Biochemist: The target is the pyridoxal phosphate homeostasis protein from the Terrabacteria group.

Target sequence: MSIADQVKRIKQELQGQIIVAATKYVEADRIRELVSAGINDVGENRVQDLIRKQDQLSDLSLRWHFIGSLQSNKVKLIVNRIDFLHSLDRVSLAQAIQQYRENKPLDCFIEVHIAQESTKSGLPCEETSDFIRNLAEYDKIRVVGLMGMATLTNELDQIGGEFQCLLKLRDDIQARHWQHAPCQFLSMGMSNDYRIALEHGATHLRLGSVLFRNGG

Starting minibinder: SRFPDEEAFARWARDFLSHLFPPSSDDYKGASREALAAFKRYWETGDEDYLDEAYAAIRFYLQ

In silico complex, binder last:
């Protein structure tokens, strides 16, 4: 099944949600196929891969998302190359963005830890609102939404409950009407759970393997 | 930890991945190999950074 067929099939399940194509295993030729199929949002996990692919594709008008963990010492390399960051989860990263971002604010999703696995990435849900409020002094950051990853499980009700918690947190923050944090969007749902994410208000899906590999 | 030993993690990881990828696929093989290696380091050292790495190895292939 071609990339165009996969994009068409997945888009039939959508009502205007954005596919952020996770392109970490593919090169410029496959990314050009995505663009021909109507995908204009590409996401990379690694700084040097983003730079290299962006340079190779400089003839195209793409929206570049950084969807991996971003080390503060690498911010300078890409902060003026990306349209969206999905992994803002700590003050040191915010400070690096503020220092090196030029011109308009960077659109950021705040990464929130919603899974049961004990990982270091993502803010606790209960600390997220205060973290976002404190970003008001960062005129190079605009909080456009929240990002989350569900528990690695086949228990669909658990996944749905975790996404619902992220949705509720997003609604609470959006209702604060902070000028620096419109917080409209939800980046959640990957190849294994995007259908459940759609049921719970996802606006941006991070899809890689389901686009490039099997007709699943 | 949610797993009492390396074998318990291995059984869970293989079962979870088999619902998503054929066992003969590069995705299944890559994800399982990387996660099991990281979990082994976690089990030998008690360093929870390796447990995080084991979960991250699986999530990397799910994107």
């Amino acid at each position: 099944m071609s990339i165009a067929d996969q994009v068409k099939r997945i888009k039939q399940e959508l009502q205007g949600q954005i596919i952020v194509a996770a392109t970490k295993y593919v090169e410029a030729d496959r990314i050009r196929e995505l663009v021909s199929a109507g995908i204009n949002d590409v996401g990379e996990n690694r700084v040097q891969d983003l730079i290299r692919k962006q340079d190779q594709l400089s003839d195209l008008s793409l929206r570049w998302h950084f969807i991996g963990s971003l080390q503060s010492n690498k911010v300078k390399l890409i902060v003026n190359r990306i349209d969206f960051l999905h992994s803002l989860d700590r003050v040191s990263l915010a400070q690096a963005i503020q220092q090196y971002r030029e011109n308009k604010p960077l659109d950021c999703f705040i990464e929130v830890h919603i899974a049961q696995e004990s990982t270091k990435s993502g803010l606790p849900c209960e600390e997220t609102s205060d973290f976002i409020r404190n970003l008001a002094e960062y005129d190079k950051i605009r909080v456009v939404g929240l990002m989350g990853m569900a528990t690695l499980t086949n228990e669909l009700d658990q996944i749905g409950g975790e996404f619902q918690c992220l949705l509720k947190l997003r609604d609470d923050i959006q209702a604060r009407h902070w000028q620096h944090a419109p917080c409209q969007f939800l980046s959640m749902g990957m190849s294994n759970d995007y259908r459940i994410a759609l049921e719970h208000g996802a606006t941006h899906l991070r899809l890689g393997s389901v686009l490039f590999r099997n007709g699943g | 930890s949610r797993f009492p030993d390396e074998e318990a993690f291995a059984r869970w990881a293989r079962d979870f991945l088999s619902h998503l990828f054929p066992p003969s696929s590069d995705d299944y093989k890559g994800a399982s190999r990387e996660a099991l290696a990281a979990f082994k380091r976690y089990w030998e050292t008690g360093d929870e950074d390796y447990l995080d790495e084991a979960y991250a190895a699986i999530r990397f292939y799910l994107q």

How does the binder sit?

Structural biologist: Every structure and outcome here is computed, and none is measured. The binder leans mainly on target loops. Its first helix lies against the target's Leu152 to Asn154, its third runs past Glu117 to Lys120, and its C-terminal residues reach Lys24, Tyr25 and Ser191. Each trial alters the best design so far, the template.

Biochemist: Trial 1 is F60L. Binder Phe60 rests against the target's Lys24 and Tyr25, and its backbone hydrogen-bonds to Lys24. What happens?

Structural biologist: Computed binding goes down sharply, and no reliable pose emerges. Leucine probably cannot replace the broad, flat ring against those side chains.

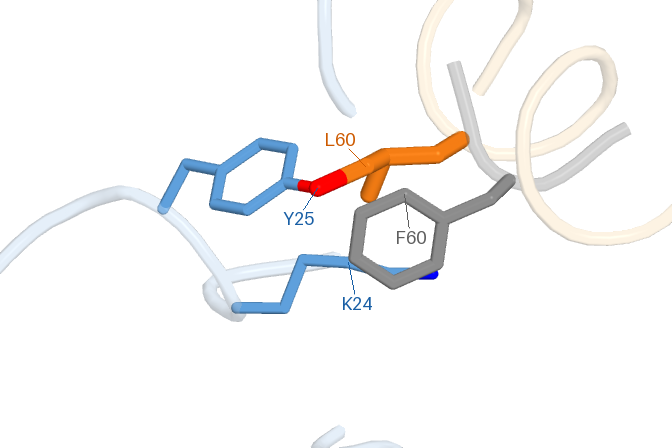
F60L beside target Lys24 and Tyr25, with the old side chain gray, the new one orange and target residues blue. The close-ups each come from a single predicted structure, whose polar contacts are dashed; the text follows the consensus of the predictions, so the two can differ.

Biochemist: Trial 2 is L20W/D49G/F60L. Besides the Phe60 contacts, binder Leu20 touches target Asn192, and binder Asp49 forms a salt bridge with target Lys120.

Structural biologist: This is predicted to be very damaging, with the binder's placement uncertain. F60L is costly alone, so we learn little about the other two substitutions.

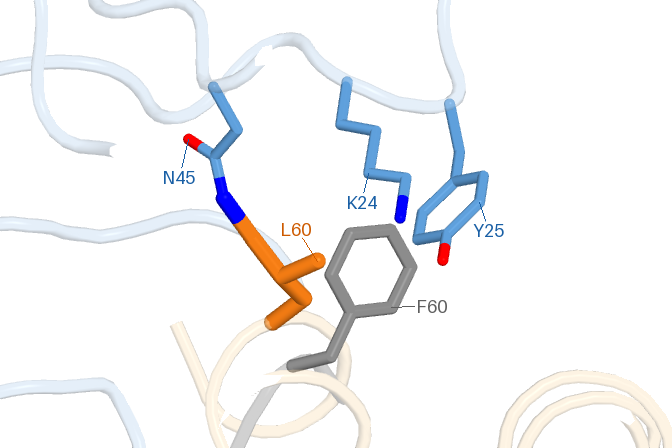
F60L with target Lys24, Tyr25 and Asn45.

Biochemist: Trial 3 is F21H, at a binder loop residue that only grazes target Ser209.

Structural biologist: Computed binding falls steeply, and the pose is unresolved. So faint a contact doesn't explain that; perhaps the hydrophobic ring supports the binder's own fold.

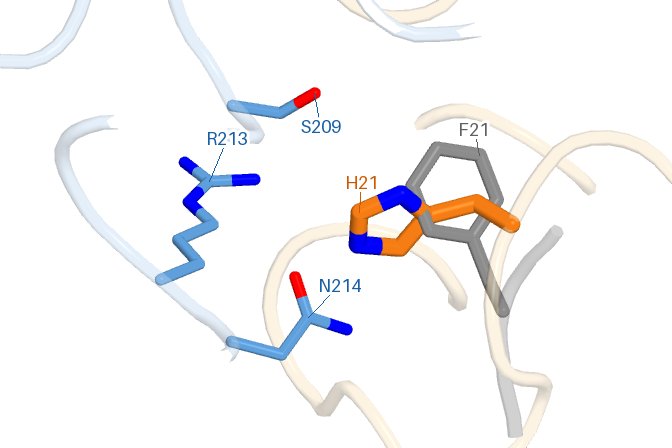
F21H overlaid on the template's pose, near target Ser209, Arg213 and Asn214.

Biochemist: What about D49S in trial 4, at the binder aspartate paired with target Lys120?

Structural biologist: It is predicted to be highly damaging and yields no dependable pose. Serine may be too short to reach the lysine.

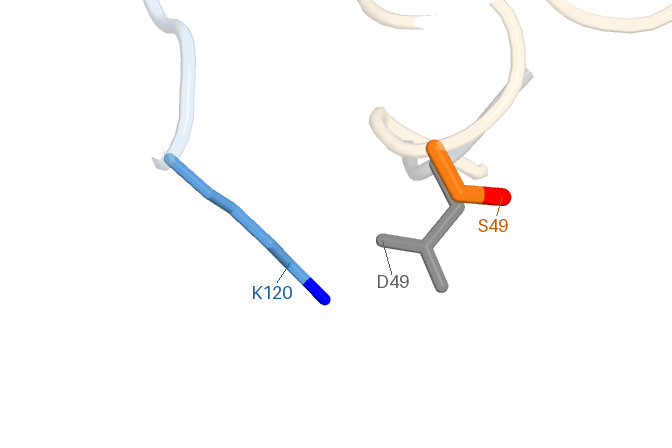
D49S overlaid on the template's pose, beside target Lys120.

Biochemist: Trial 5 is F16I. Binder Phe16, in the first helix, covers the target's Leu152, Thr153 and Asn154.

Structural biologist: Computed binding goes down, and the model cannot place the binder with confidence. A compact, branched side chain probably covers that stretch less well than a ring.

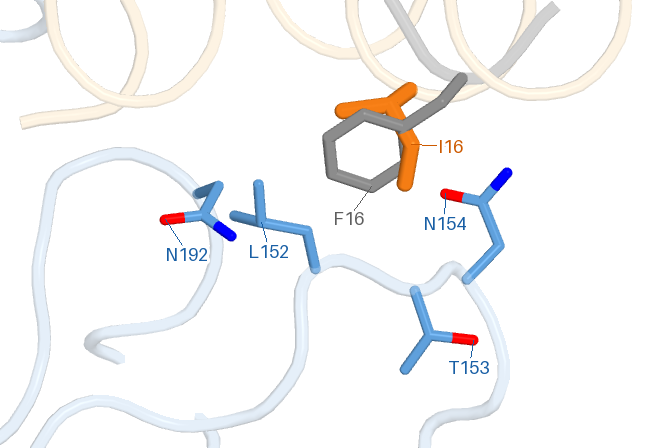
F16I with target Leu152, Thr153, Asn154 and Asn192.

Biochemist: Trial 6 is Q63L. The binder's terminal Gln63 hydrogen-bonds to target Asn45 and touches Met190, while its backbone pairs with the target's Gly208 and Ser209.

Structural biologist: That is predicted to be strongly advantageous, and it becomes the template. Leucine gives up the Asn45 bond but nestles among the target's Ala22, Lys24, Ile67 and Met190. Its backbone keeps the pairing and also bonds to target Ser191. The pocket is largely nonpolar, so burying leucine probably pays better than burying an amide, even though binder Arg2 loses its salt bridge to target Glu117.

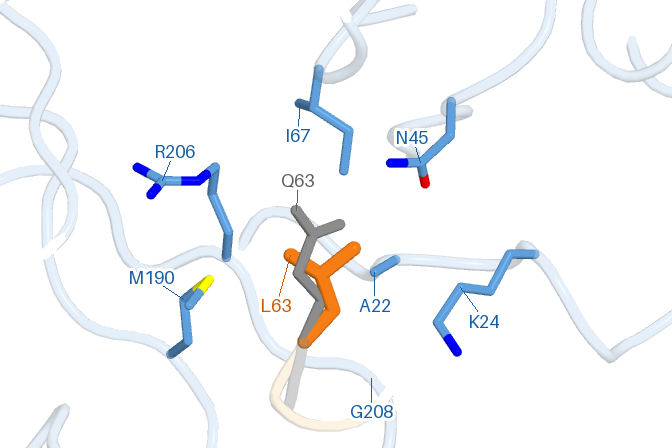
Q63L among target Ala22, Lys24, Asn45, Ile67, Met190, Arg206 and Gly208.

Biochemist: Trial 7 is Y55W/R59T/F60Y. Binder Tyr55 lies on target Glu117 and Leu152. Binder Arg59 forms a salt bridge with Glu117, touches the target's Met149 and Leu152, and bonds to its Ala150 backbone. Binder Phe60 meets target Lys24 and Tyr25.

Structural biologist: Computed binding drops heavily, with no trustworthy pose. Threonine has neither arginine's reach nor its charge, which makes it a suspect, but the three effects cannot be separated.

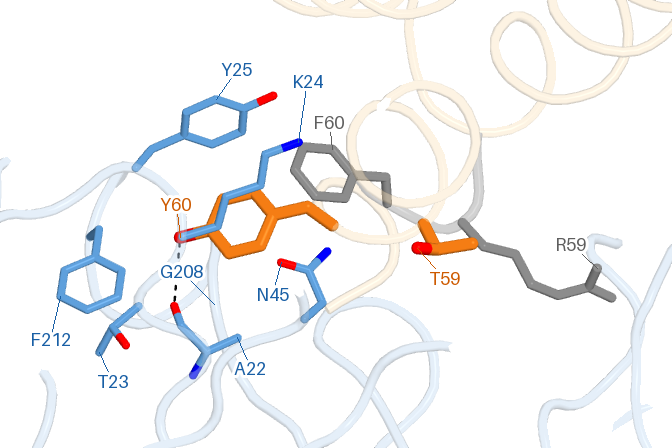
F60Y and R59T near target Ala22, Lys24, Tyr25, Asn45, Gly208 and Phe212.

Biochemist: Trial 8 is H19R. Binder His19 leans on target Asn154 and hydrogen-bonds to it.

Structural biologist: The substitution is predicted to be damaging. Arginine still touches Asn154, but the hydrogen bond disappears. The shorter, stiffer histidine seems to hold its polar atoms at a better distance.

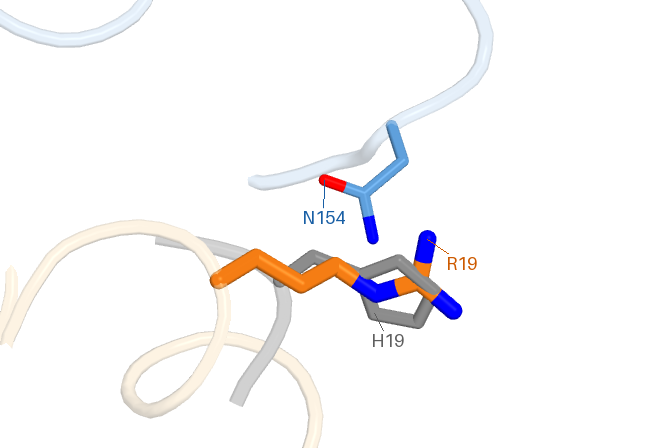
H19R beside target Asn154.

Biochemist: Trial 9 returns to binder Asp49 and its salt bridge with target Lys120, this time with D49N.

Structural biologist: It is predicted to be tolerated, with essentially no change, and the template keeps aspartate. Asparagine hydrogen-bonds to the lysine instead. Taken with serine, this suggests that reaching Lys120 with a polar group matters more than charge.

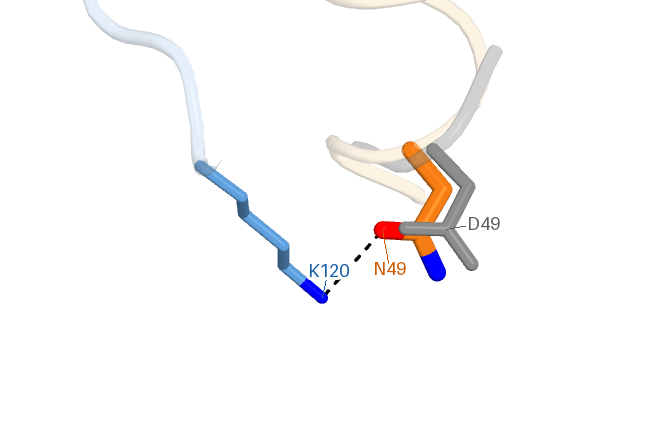
D49N beside target Lys120.

Biochemist: Trial 10 is F16E, replacing the binder ring that lies over target Leu152 to Asn154.

Structural biologist: Computed binding goes far down, and no convincing pose appears. A carboxylate beside target Leu152 would probably shed water without finding a compensating charge.

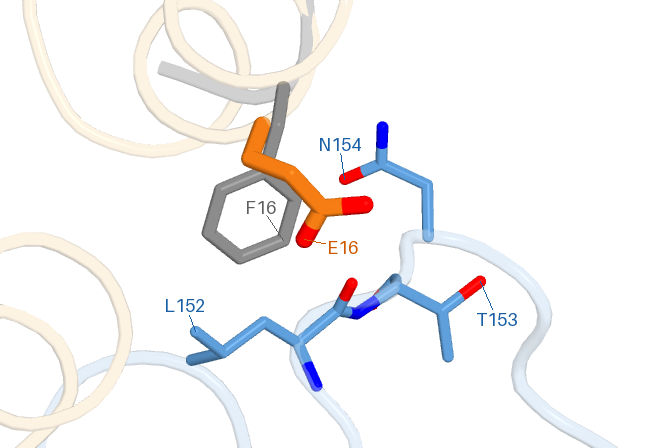
F16E overlaid on the template's pose, with target Leu152, Thr153 and Asn154.

Biochemist: And F16L in trial 11, at that same ring?

Structural biologist: It is predicted to be very damaging. Leucine still meets target Leu152 and Thr153 but misses Asn154. Elsewhere, binder Arg2 gains bonds to target Glu117 and Leu152, and binder Asp15 to Asn154. However, binder Asp52 leaves target Thr119, and the binder's tail loses backbone bonds to target Ser191 and Ser209. All three replacements suggest that the ring's breadth matters, beyond being hydrophobic.

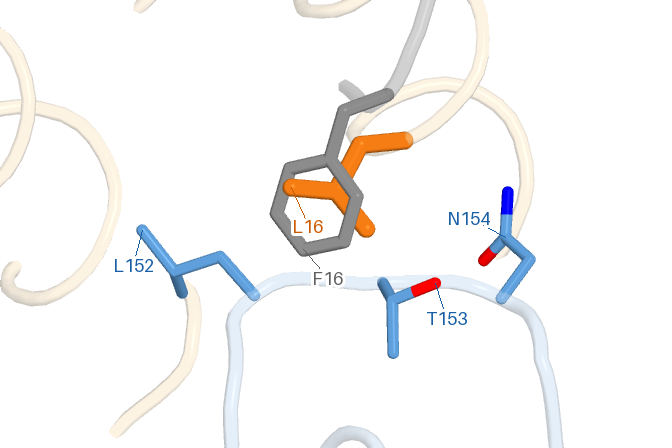
F16L with target Leu152, Thr153 and Asn154.

Biochemist: Trial 12 is L62V. Binder Leu62 touches target Asn192, and its backbone hydrogen-bonds to target Ser191.

Structural biologist: There is a large fall in computed binding. Valine keeps the Asn192 contact and the bond to Ser191's backbone, but the other bond to Ser191 goes, as does the one from binder Phe60's backbone to target Lys24. Branching close to the main chain may distort the end of the helix.

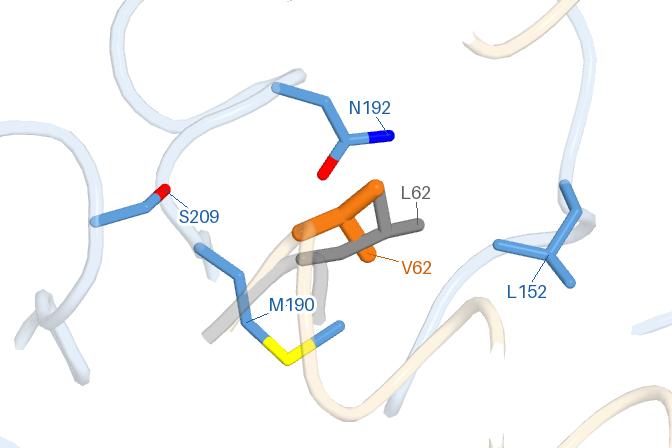
L62V with target Leu152, Met190, Asn192 and Ser209.

Biochemist: Trial 13 is L20H, where binder Leu20 rests on target Asn192.

Structural biologist: Computed binding goes up, and His20 joins the template. It retains that contact and adds a hydrogen bond to target Asn154. Between two asparagines, a ring that can both pack and hydrogen-bond is plausibly a better match than leucine.

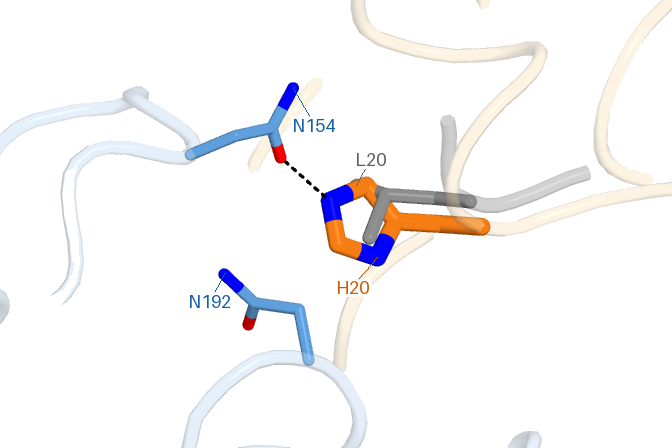
L20H with target Asn154 and Asn192.

Biochemist: Trial 14 is G30R. Binder Gly30, in the second helix, has no consistent contact with the target.

Structural biologist: This is predicted to be damaging. The arginine merely brushes target Tyr25, and binder Asp52 gains a contact with target Lys120. Those changes don't explain the decline.

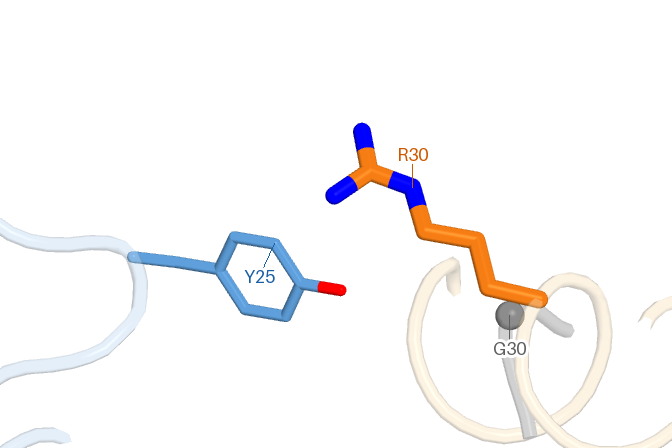
G30R near target Tyr25.

Biochemist: Trial 15 is S1M/G30R/Y61G. Binder Ser1 and Gly30 make no lasting target contact. In this template, binder Tyr61 lies against target Tyr25 and hydrogen-bonds to it, while its backbone bonds to target Lys24.

Structural biologist: The combination is predicted to be advantageous, and all three enter the template. Binder Arg30 now packs against target Tyr25, Gly61 keeps the backbone bond to Lys24, and Met1 stays clear of the target. Binder Phe21 settles onto target Ser209, while binder Arg59 loses a contact with target Met190. Since G30R alone is unfavorable, removing the tyrosine may make room for the arginine, though neither Y61G nor S1M is tried separately.

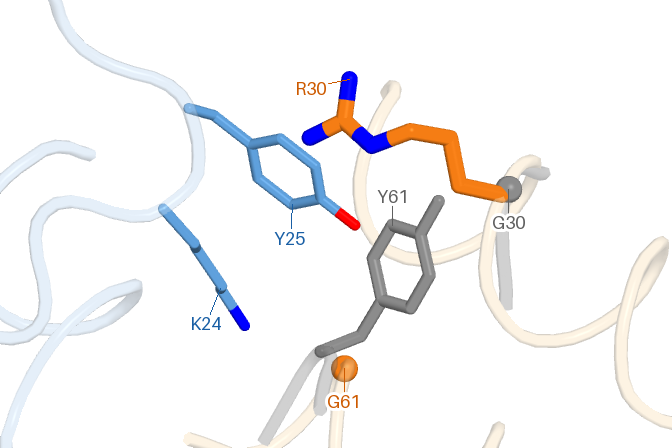
Y61G and G30R with target Lys24 and Tyr25.

Biochemist: Trial 16 is W12V. Binder Trp12 sits against target Leu152.

Structural biologist: Computed binding goes down a long way, leaving the pose in doubt. Valine is probably too small to reach the leucine, and may also leave a gap within the binder.

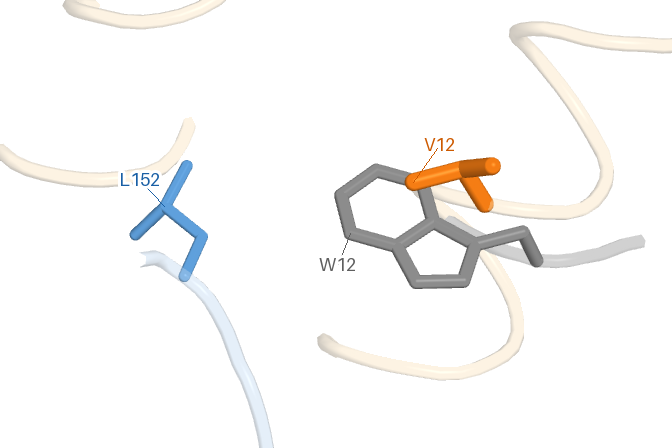
W12V beside target Leu152.

Biochemist: Trial 17 is A13L/R30D/L63Q. Binder Ala13 makes no regular target contact, Arg30 lies on target Tyr25, and Leu63 fills the pocket of target Ala22, Lys24, Ile67 and Met190.

Structural biologist: Together they are predicted to be severely damaging. Binder Leu13 stays off the target, Asp30 scarcely reaches Tyr25, and Phe21 leaves target Ser209. Binder Gln63 regains the bond to target Asn45 but loses its packing with Ala22, Lys24 and Ile67 and its backbone bonds to Ser191 and Gly208. Reversing Q63L probably contributes, although the other substitutions may too.

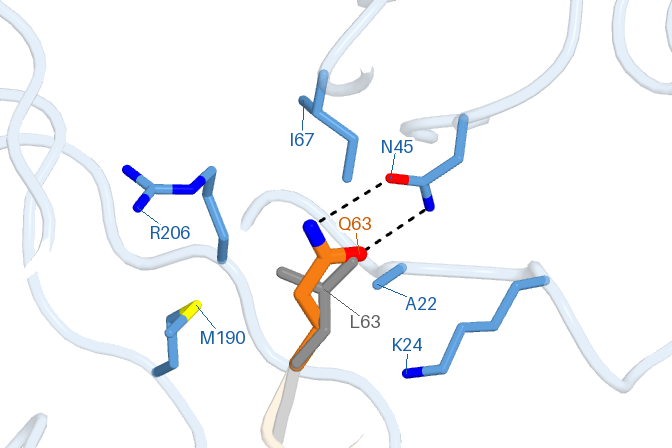
L63Q among target Ala22, Lys24, Asn45, Ile67, Met190 and Arg206.

Biochemist: Which design is best overall?

Structural biologist: The template from trial 15, carrying S1M/L20H/G30R/Y61G/Q63L. Its predicted binding is far better than the starting design's, and its interface is modelled with confidence.

Final sequence: MRFPDEEAFARWARDFLSHHFPPSSDDYKRASREALAAFKRYWETGDEDYLDEAYAAIRFGLL

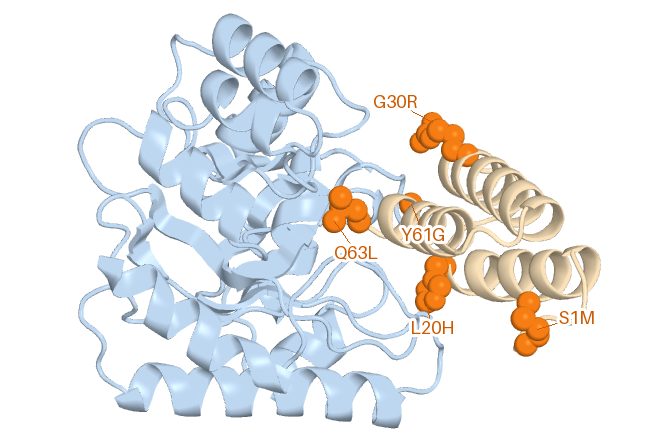
The whole final complex, with the target pale blue, the binder pale orange and side chains that differ from the start as orange spheres.

Biochemist: What does this target want from a binder?

Structural biologist: The predictions favor leucine at binder position 63, buried among the target's Ala22, Lys24, Ile67 and Met190, with binder Leu62 alongside and the tail's backbone bonded to target Ser191, Gly208 and Ser209. They favor large aromatics too: binder Trp12 and Phe16 over target Leu152, Phe60 against target Lys24 and Tyr25, and Phe21 near target Ser209.

Polar partners need the appropriate reach. That means histidines at binder positions 19 and 20 for target Asn154, and aspartate or asparagine at 49 for target Lys120. Binder Tyr55 and Arg59 are worth keeping against target Glu117 and Leu152, though neither is varied alone. Arginine at binder position 30 is favored only in the company of Gly61 and Met1.

The predictions argue against shrinking the binder's aromatics at 12, 16, 21 and 60, putting a negative charge at 16, or using arginine at 19, serine at 49, valine at 62 or glutamine at 63.